The target was the phasin protein of Spirosoma endophyticum.

Target sequence: MDTTLNSIHMKNVRVGNHPFMDQSLIAKINSANVALQQLQPINGPTALIVSYVQIKTFCLDLLQANPDNPSFIQAFDMLNEANWKIASPMLDFYESKRVKSYQEAFSQLKATTQAAVTVLTQ

Starting minibinder sequence: MKEREEVIKVFKDEEEAEEEAEKWIEYVKKKYPGLKLEEVKKIDEDVGVEAPVLLKVIGLDEKRKVLIALIKFDGRVILYVLIEED

Computed backbone of the complex, before any changes:
């Protein structure tokens, strides 16, 4: 499959830093996280994954603008790990009707995303 | 050993994003001919967040996970692809 500069199979494509752009992106991330934190398991796993992807995309925008920022790298790594450990299993639990496991994974993805957003603002 | 692919690709043009999503759907159909794909199109609807989902394609069985989504937000369209194979 083809990959462009606007897509990520891997973590590391970067260009310089602009302080005003960083603050605008952080505000967008904070707003998206507020919306994400309002989601409940009844909304379904897709709603949470969509919101998580929005935040991850803004985090990539921050990394592209400032690729050596350790907080942005750490937050992006947390979001990547959350995909494999939480979001992917959450889909399985939902489809297999494992309600308790699904609710736990849903809560964990919200919490991990919040933690990544907090790291971004350190 | 699991195989994983995650793609985030950003478009300004919704039509270009839809064309790319269709290529991914065709790729998945060829790669996994026995995988049942469920497609849902949601136009002008929120799915619990303030960004409309234009397309969702999902396929799950005991060995494979596929999610292909088009998400409109921030004046852009995001193509999200998740493929896992056990």
């Amino acid at each position: 499959m083809d990959t462009t500069l606007n897509s990520i199979h891997m973590k590391n494509v970067r260009v310089g830093n602009h302080p005003f752009m960083d603050q605008s992106l952080i505000a967008k991330i904070n707003s998206a996280n507020v919306a994400l934190q309002q989601l409940q398991p009844i909304n379904g796993p897709t709603a949470l994954i969509v919101s998580y992807v929005q935040i991850k995309t803004f985090c990539l925008d921050l990394l592209q603008a400032n690729p050596d920022n350790p907080s942005f790298i750490q937050a992006f790594d947390m979001l990547n790990e959350a995909n494999w450990k939480i979001a992917s299993p959450m889909l399985d639990f939902y489809e297999s009707k494992r309600v308790k496991s699904y609710q736990e994974a849903f809560s964990q993805l919200k919490a991990t995303t919040q933690a990544a957003v907090t790291v971004l603002t350190q | 050993m699991k195989e994983r692919e995650e793609v985030i690709k950003v478009f300004k043009d919704e039509e270009e994003a839809e064309e790319e999503a269709e290529k991914w759907i065709e790729y998945v159909k060829k790669k996994y001919p026995g995988l049942k794909l469920e497609e849902v199109k949601k136009i002008d609807e929120d799915v619990g967040v303030e960004a409309p989902v234009l397309l969702k394609v999902i396929g799950l069985d005991e060995k494979r996970k596929v999610l292909i989504a088009l998400i409109k937000f921030d004046g852009r369209v995001i193509l999200y692809v998740l493929i896992e194979e056990d």

All structures and binding effects described here were predicted by computation, and none was measured.

Under p.Phe73Pro, predicted binding was severely impaired, and the complex could not be modelled reliably. In the starting design, which served as the reference, Phe73 lay on strand 3 against target Gln54 and Phe58. Proline lacks both the aromatic ring and the backbone NH used in strand pairing, and either loss could have mattered.

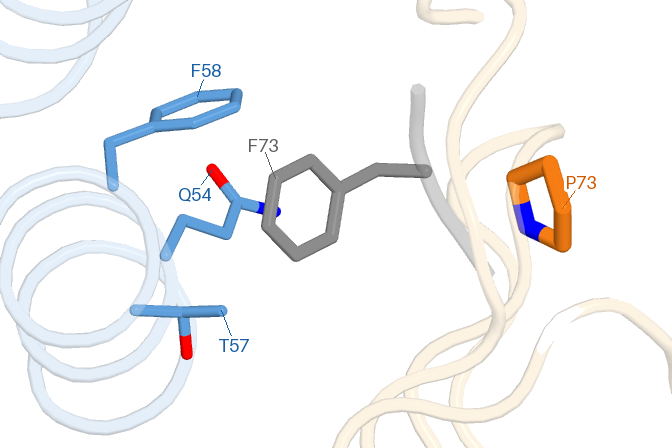
The p.Phe73Pro site by target Gln54, Thr57 and Phe58, with the old side chain gray, the new one orange and target residues blue. Dashes in these pictures mark polar contacts in a single prediction; the description keeps to bonds found in a majority of the models.

The p.Tyr80Val mutant was expected to bind far less avidly than the reference, and its placement was uncertain. On strand 4, Tyr80 had rested against target Val53 and hydrogen-bonded to target Asn83. Valine suits a strand, but was probably too short to fill this space.

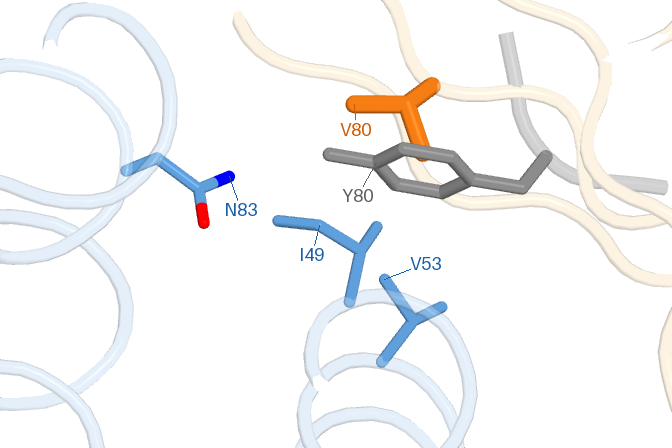
The p.Tyr80Val site with target Ile49, Val53 and Asn83.

With p.Ile8Leu introduced, predicted affinity rose. Both side chains leaned against target Lys56 from strand 1, so the contacts did not explain the gain. Leucine branches farther from the backbone and may have fitted the lysine's hydrocarbon stem better. This candidate became the reference.

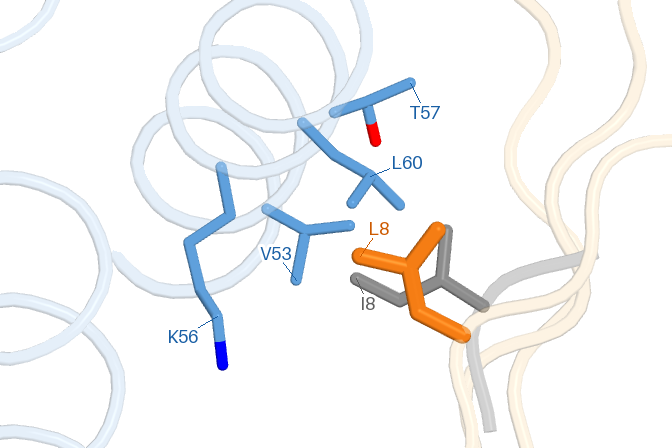
The p.Ile8Leu site with target Val53, Lys56, Thr57 and Leu60.

The p.Ala51Lys variant's engagement with the target faded in the prediction. The loop alanine had grazed target Val50, whereas lysine found no lasting partner. Elsewhere, binder Lys65 gained contact with target Ser88. These small changes gave no clear cause, and the substitution was dropped.

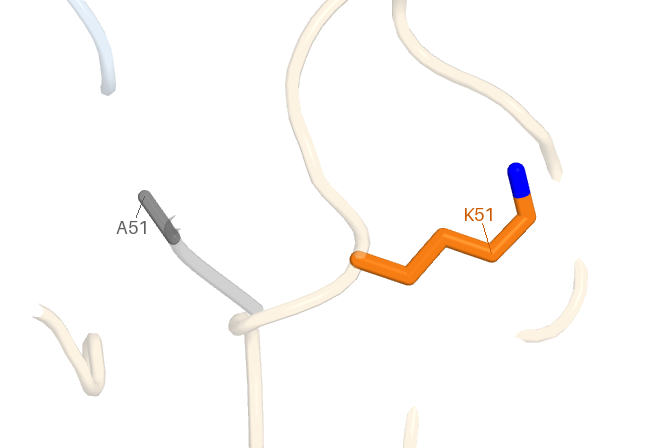
The p.Ala51Lys site, with no target residue near enough to be drawn.

Once p.Ile43Gln + p.Lys56Gln + p.Leu60Lys + p.Tyr80Phe was introduced, the design became a tighter predicted binder, in a shifted pose. On strand 2, Gln56 kept the lysine's hydrogen bond to target Thr46 and added one to Tyr94. Leu60 had simply rested against target Glu95; Lys60 formed a salt bridge with it and lay along Leu91 and Asp92, a sensible match for an acidic patch. Phe80 gave up the hydrogen bond to target Asn83 but touched Ile49 as well as Val53, both suited to a nonpolar ring. Position 43 made no stable contact before or after, while binder Val40 reached target Tyr94. No substitution could be credited alone, and all four entered the reference.

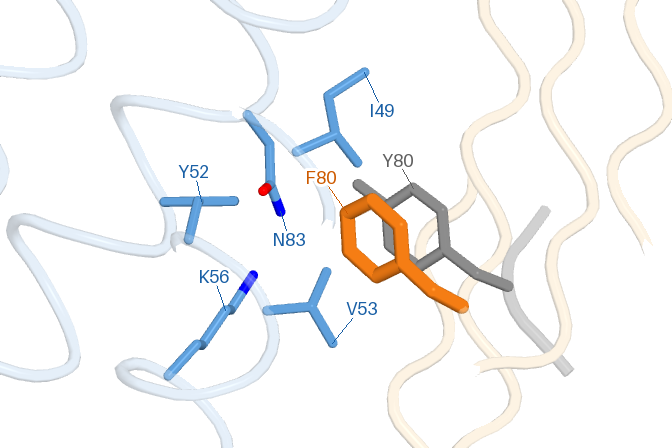
The p.Tyr80Phe site with target Ile49, Tyr52, Val53, Lys56 and Asn83.

Computed affinity following p.Phe11Leu + p.Lys12His + p.Phe73Leu + p.Ile78Glu turned out much lower, with no dependable binding geometry. Binder positions 11 and 12 had lacked stable target contacts, but Phe73 had covered target Gln54, Thr57 and Phe58, and Ile78 had covered Val53 and Thr57. Shrinking one hydrophobic side chain and charging its neighbor plausibly spoiled this patch, although neither effect was isolated.

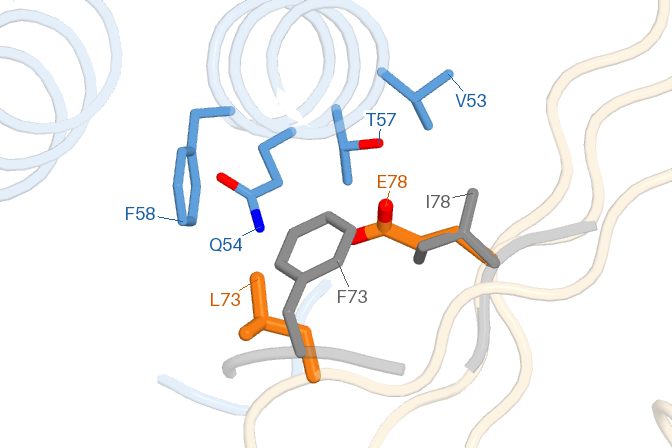
The p.Phe73Leu and p.Ile78Glu sites, overlaid on the reference pose, with target Val53, Gln54, Thr57 and Phe58.

Modelled binding under p.Gln56Arg was impaired. Arginine kept the hydrogen bond to target Thr46 and lay against Thr46 and Tyr94, but lost glutamine's bond to Tyr94, as the original lysine had also lacked it. A new contact between binder Val49 and target Ala47 did not compensate. The shorter, neutral amide appeared better matched to the two residues, and Gln56 stayed.

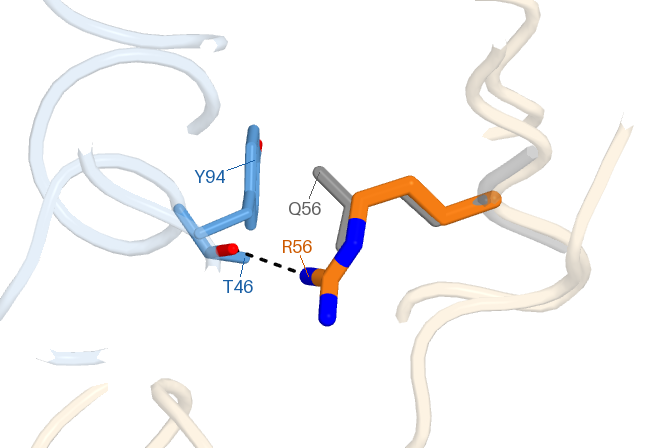
The p.Gln56Arg site with target Thr46 and Tyr94.

The p.Val53Trp mutant was predicted to bind much less avidly than the reference. This loop valine had only brushed target Thr46 and Val50, and tryptophan made fuller contact with Thr46 alone. The contacts did not account for so large a loss, though the bulky indole may have strained the loop.

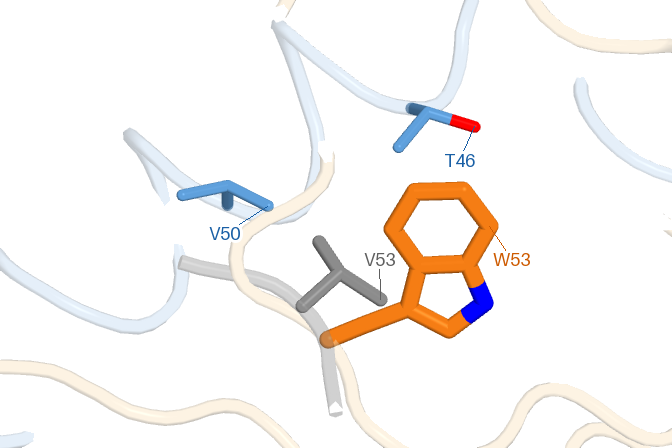
The p.Val53Trp site with target Thr46 and Val50.

With p.Leu8Pro + p.Val10Ala + p.Lys65Arg + p.Val66Ile introduced, computed affinity fell. Pro8 still met target Lys56 but lost leucine's contact with Phe76. Ala10 and Ile66 lost faint contacts with target Thr57 and Leu91, respectively. Arg65 remained against target Leu91 and added a hydrogen bond to Ser88. Binder Lys2, Val49 and Leu82 also gained contacts, but Glu6 lost its salt bridge to target Lys56 and its contact with Trp84, and Phe80 left Ile49. Proline may have disturbed strand 1, which also carries Glu6.

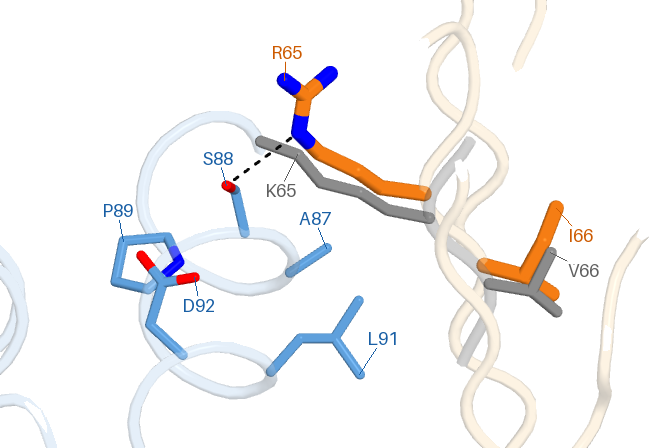
The p.Lys65Arg and p.Val66Ile sites with target Ala87, Ser88, Pro89, Leu91 and Asp92.

The p.Arg4Tyr + p.Val10Ala + p.Ile58Trp + p.Asp74Phe variant's predicted engagement faded sharply, and the pose moved. Tyr4 retained arginine's contact with target Trp84, Trp58 touched Leu91 in addition to Tyr94, and Ala10 no longer grazed Thr57. Loop residue Asp74 had formed a salt bridge with target Lys28 and touched Phe58, whereas Phe74 held neither. Binder Lys65 gained a hydrogen bond to target Ser88, but Ile78 left Val53 and Leu82 left Asn83. The lost charge pair and the displacement were both plausible contributors.

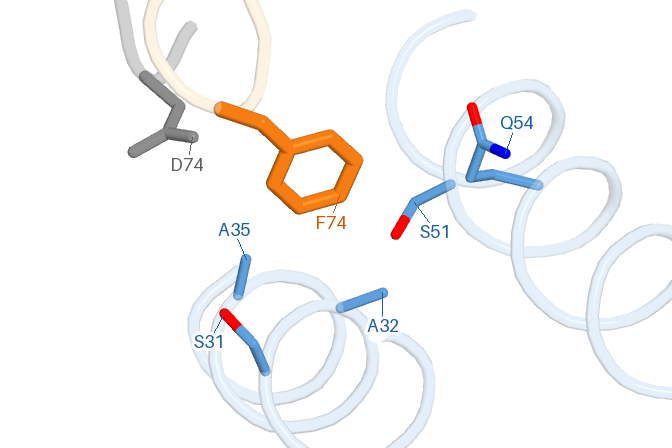
The p.Asp74Phe site with target Ser31, Ala32, Ala35, Ser51 and Gln54.

Once p.Lys65Pro was introduced, the design became a far weaker binder in the model. Lys65 had extended from strand 3 onto target Leu91, while proline only skimmed Ser88. Besides lacking that reach, proline probably disrupted the strand's backbone hydrogen bonding.

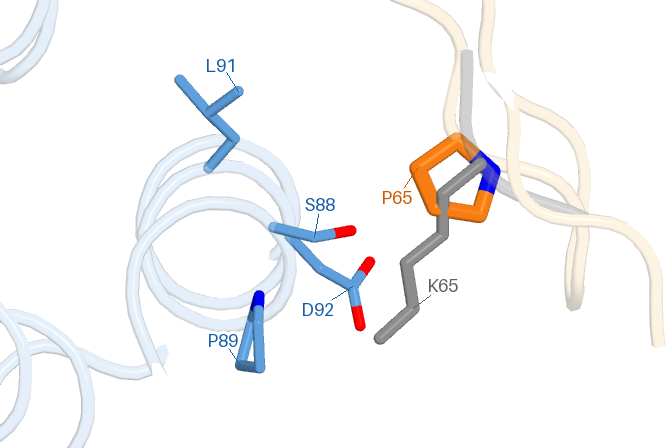
The p.Lys65Pro site with target Ser88, Pro89, Leu91 and Asp92.

Predicted affinity following p.Arg4Lys + p.Lys9Leu + p.Gln56Arg + p.Asp74Gly turned out far lower, and no trustworthy complex emerged. Binder Lys9 had held no stable contact, but Arg4 had rested on target Trp84, and glycine could not replace the salt bridge from Asp74 to target Lys28. Arg56 had already been unfavorable alone, though less so, suggesting that the other changes added to the damage.

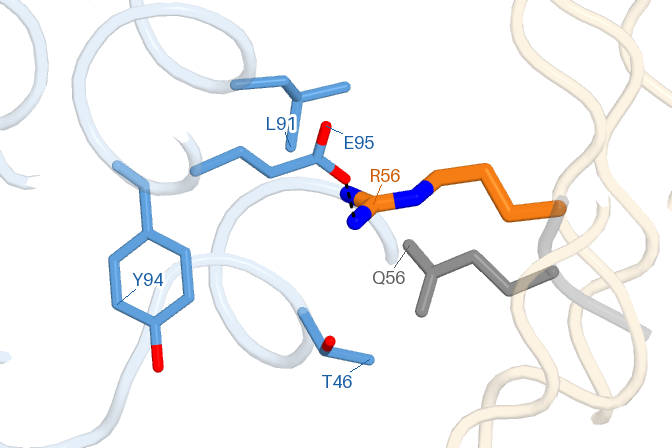
The p.Gln56Arg site with target Thr46, Leu91, Tyr94 and Glu95.

Under p.Lys9Tyr + p.Phe73Arg + p.Asp74Glu + p.Phe80Gly, computed binding was greatly impaired, leaving the binder's position unresolved. Binder position 9 had no regular target partner, and Glu74 preserved the charge that had paired with target Lys28. The likelier cause was the removal of both aromatic rings, Phe73 from around target Phe58 and Phe80 from Ile49 and Val53.

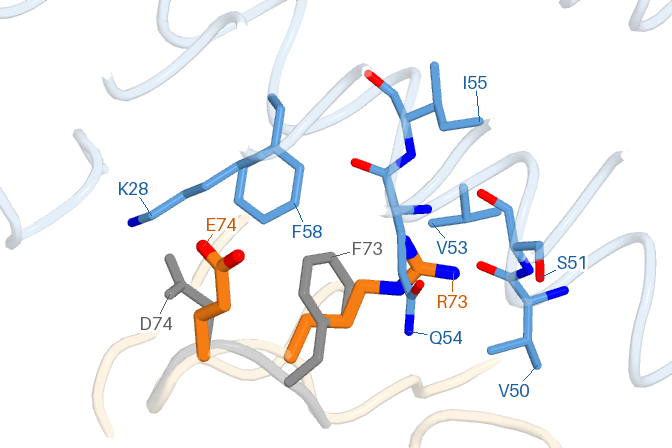
The p.Phe73Arg and p.Asp74Glu sites, overlaid on the reference pose, with target Lys28, Val50, Val53, Gln54 and Phe58.

The p.Leu82Pro mutant was expected to bind less avidly than the reference. From strand 4, leucine had lain against target Asn83 and Trp84; proline kept only a glancing contact with Asn83. Binder Lys65 gained a hydrogen bond to target Ser88, but this apparently could not offset uncovering the tryptophan and constraining the strand.

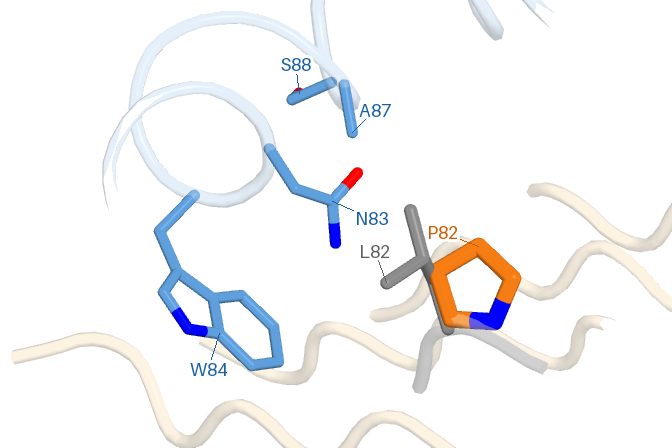
The p.Leu82Pro site with target Asn83, Trp84, Ala87 and Ser88.

With p.Glu6Lys + p.Phe11Gln + p.Phe80Tyr + p.Glu84Leu introduced, predicted affinity fell steeply. The charge reversal at binder position 6 removed the salt bridge to target Lys56 and the contact with Trp84, leaving only light touches on Asn80 and Asn83. Leu84 met target Ala87 instead of Trp84, and binder Arg4 and Leu82 also lost that tryptophan. Tyr80 stayed on target Val53 and regained the Asn83 hydrogen bond but lost Ile49, while position 11 remained without a partner. The broken charge pair and the withdrawal from target Trp84 offered the likeliest explanation.

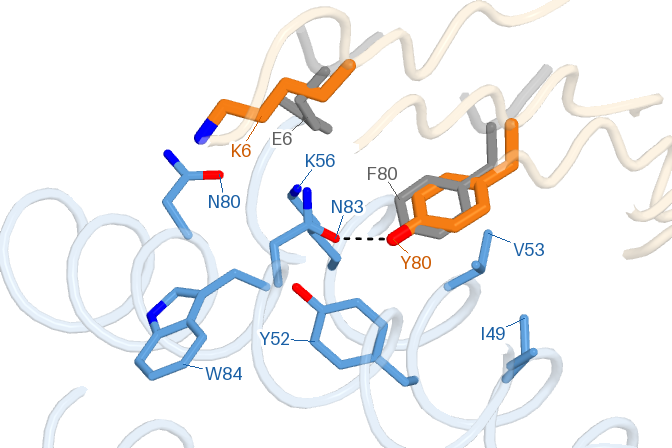
The p.Phe80Tyr and p.Glu6Lys sites with target Ile49, Val53, Lys56, Asn80, Asn83 and Trp84.

The p.Lys9Met + p.Lys60Gly + p.Arg76Leu + p.Leu82Ile variant's modelled engagement faded drastically, and its docking could not be established. Binder Lys9 had made no lasting contact, and Ile82 reshaped a side chain that had met target Asn83 and Trp84. Gly60 and Leu76 removed the positive charges that had paired with target Glu95 and Asp61, respectively, which may have been the greater cost.

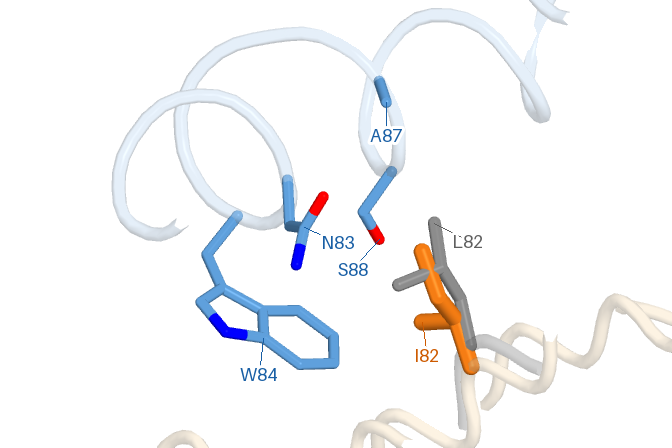
The p.Leu82Ile site, overlaid on the reference pose, with target Asn83, Trp84, Ala87 and Ser88.

Once p.Val10Pro + p.Lys36Glu + p.Glu45Val + p.Ala51Ser was introduced, the design was predicted to be a tighter binder. Two loop positions without stable partners acquired them: Val45 settled against target Ala47 and Val50, a nonpolar surface better suited to valine than glutamate, and the small hydroxyl side chain of Ser51 hydrogen-bonded to target Gln54. Pro10 lost a faint contact with target Thr57, and position 36 stayed unengaged. Elsewhere, binder Leu8 reached target Leu60 and binder Val47 reached Leu39. The loop contacts plausibly helped, but were not tested separately. All four substitutions passed into the reference.

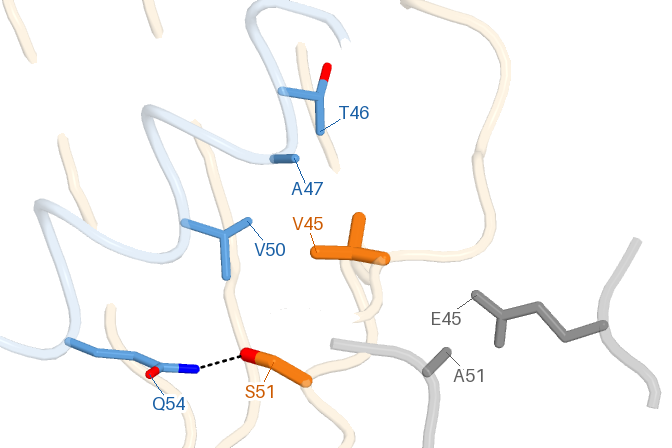
The p.Glu45Val and p.Ala51Ser sites with target Thr46, Ala47, Val50 and Gln54.

Computed affinity following p.Arg4Asp + p.Val49Ile + p.Gln56Thr + p.Leu67Arg turned out much lower, with no credible bound arrangement. Binder Val49 had scarcely reached target Gln54, but the other positions were more involved. Asp4 lacked the long side chain that had rested on target Trp84, Thr56 was probably too short to link Thr46 and Tyr94, and Arg67 put a charge where strand 3 had met the hydrophobic Leu91. Their shares of the loss could not be separated.

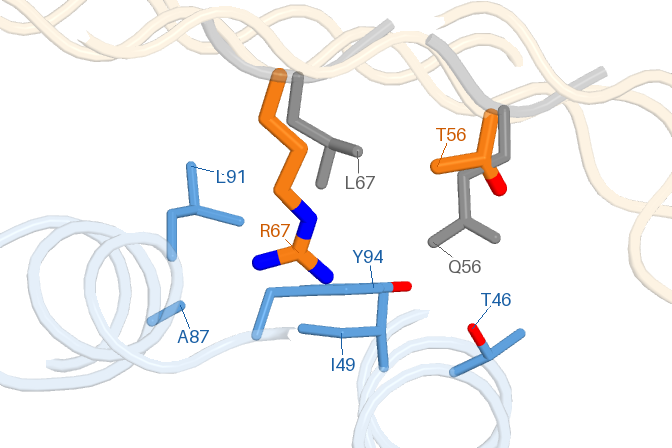
The p.Leu67Arg and p.Gln56Thr sites, overlaid on the reference pose, with target Thr46, Ile49, Ala87, Leu91 and Tyr94.

The best design overall carried p.Ile8Leu + p.Val10Pro + p.Lys36Glu + p.Ile43Gln + p.Glu45Val + p.Ala51Ser + p.Lys56Gln + p.Leu60Lys + p.Tyr80Phe. It was predicted to bind far better than the starting design, through a confidently modelled interface.

Final sequence: MKEREEVLKPFKDEEEAEEEAEKWIEYVKKKYPGLELEEVKKQDVDVGVESPVLLQVIGKDEKRKVLIALIKFDGRVILFVLIEED

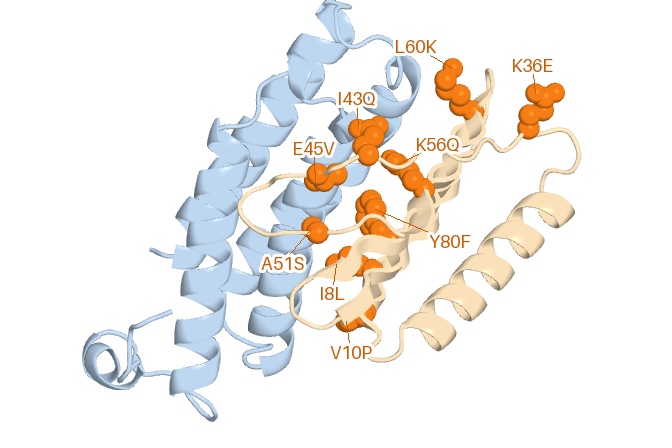
The whole final complex, with the target pale blue, the binder pale orange and side chains that differ from the start as orange spheres.

Taken together, the predictions favored a hydrophobic sheet face against the target helix bearing Val50, Val53, Thr57 and Phe58, supplied by binder Ile71, Ile78 and aromatic rings at 73 and 80. They also favored leucine at 8 against target Lys56 and Leu60, and kept target Trp84 covered by binder Arg4, Glu6, Leu82 and Glu84. Binder Ile58 and Leu67 provided nonpolar partners for target Tyr94 and Leu91.

Around this core, the favored design matched charges: binder Glu6 with target Lys56, Asp74 with Lys28, Arg76 with Asp61, and Lys65 with Asp92. Binder Lys60 finally lay against target Leu91 and Asp92, without its earlier salt bridge. Glutamine was preferred to arginine at binder position 56, linking target Thr46 and Tyr94, and compact loop residues accompanied improvement, namely nonpolar Val45 by target Ala47 and Val50 and polar Ser51 by Gln54. Several of these preferences rested only on grouped substitutions or retained contacts.

The predictions argued against stripping the aromatic rings, charging the hydrophobic face, breaking the charge pairs, and placing lysine at binder position 51 or tryptophan at 53. They also disfavored proline at the contacting strand positions 65, 73 and 82, although it was tolerated at the marginal position 10.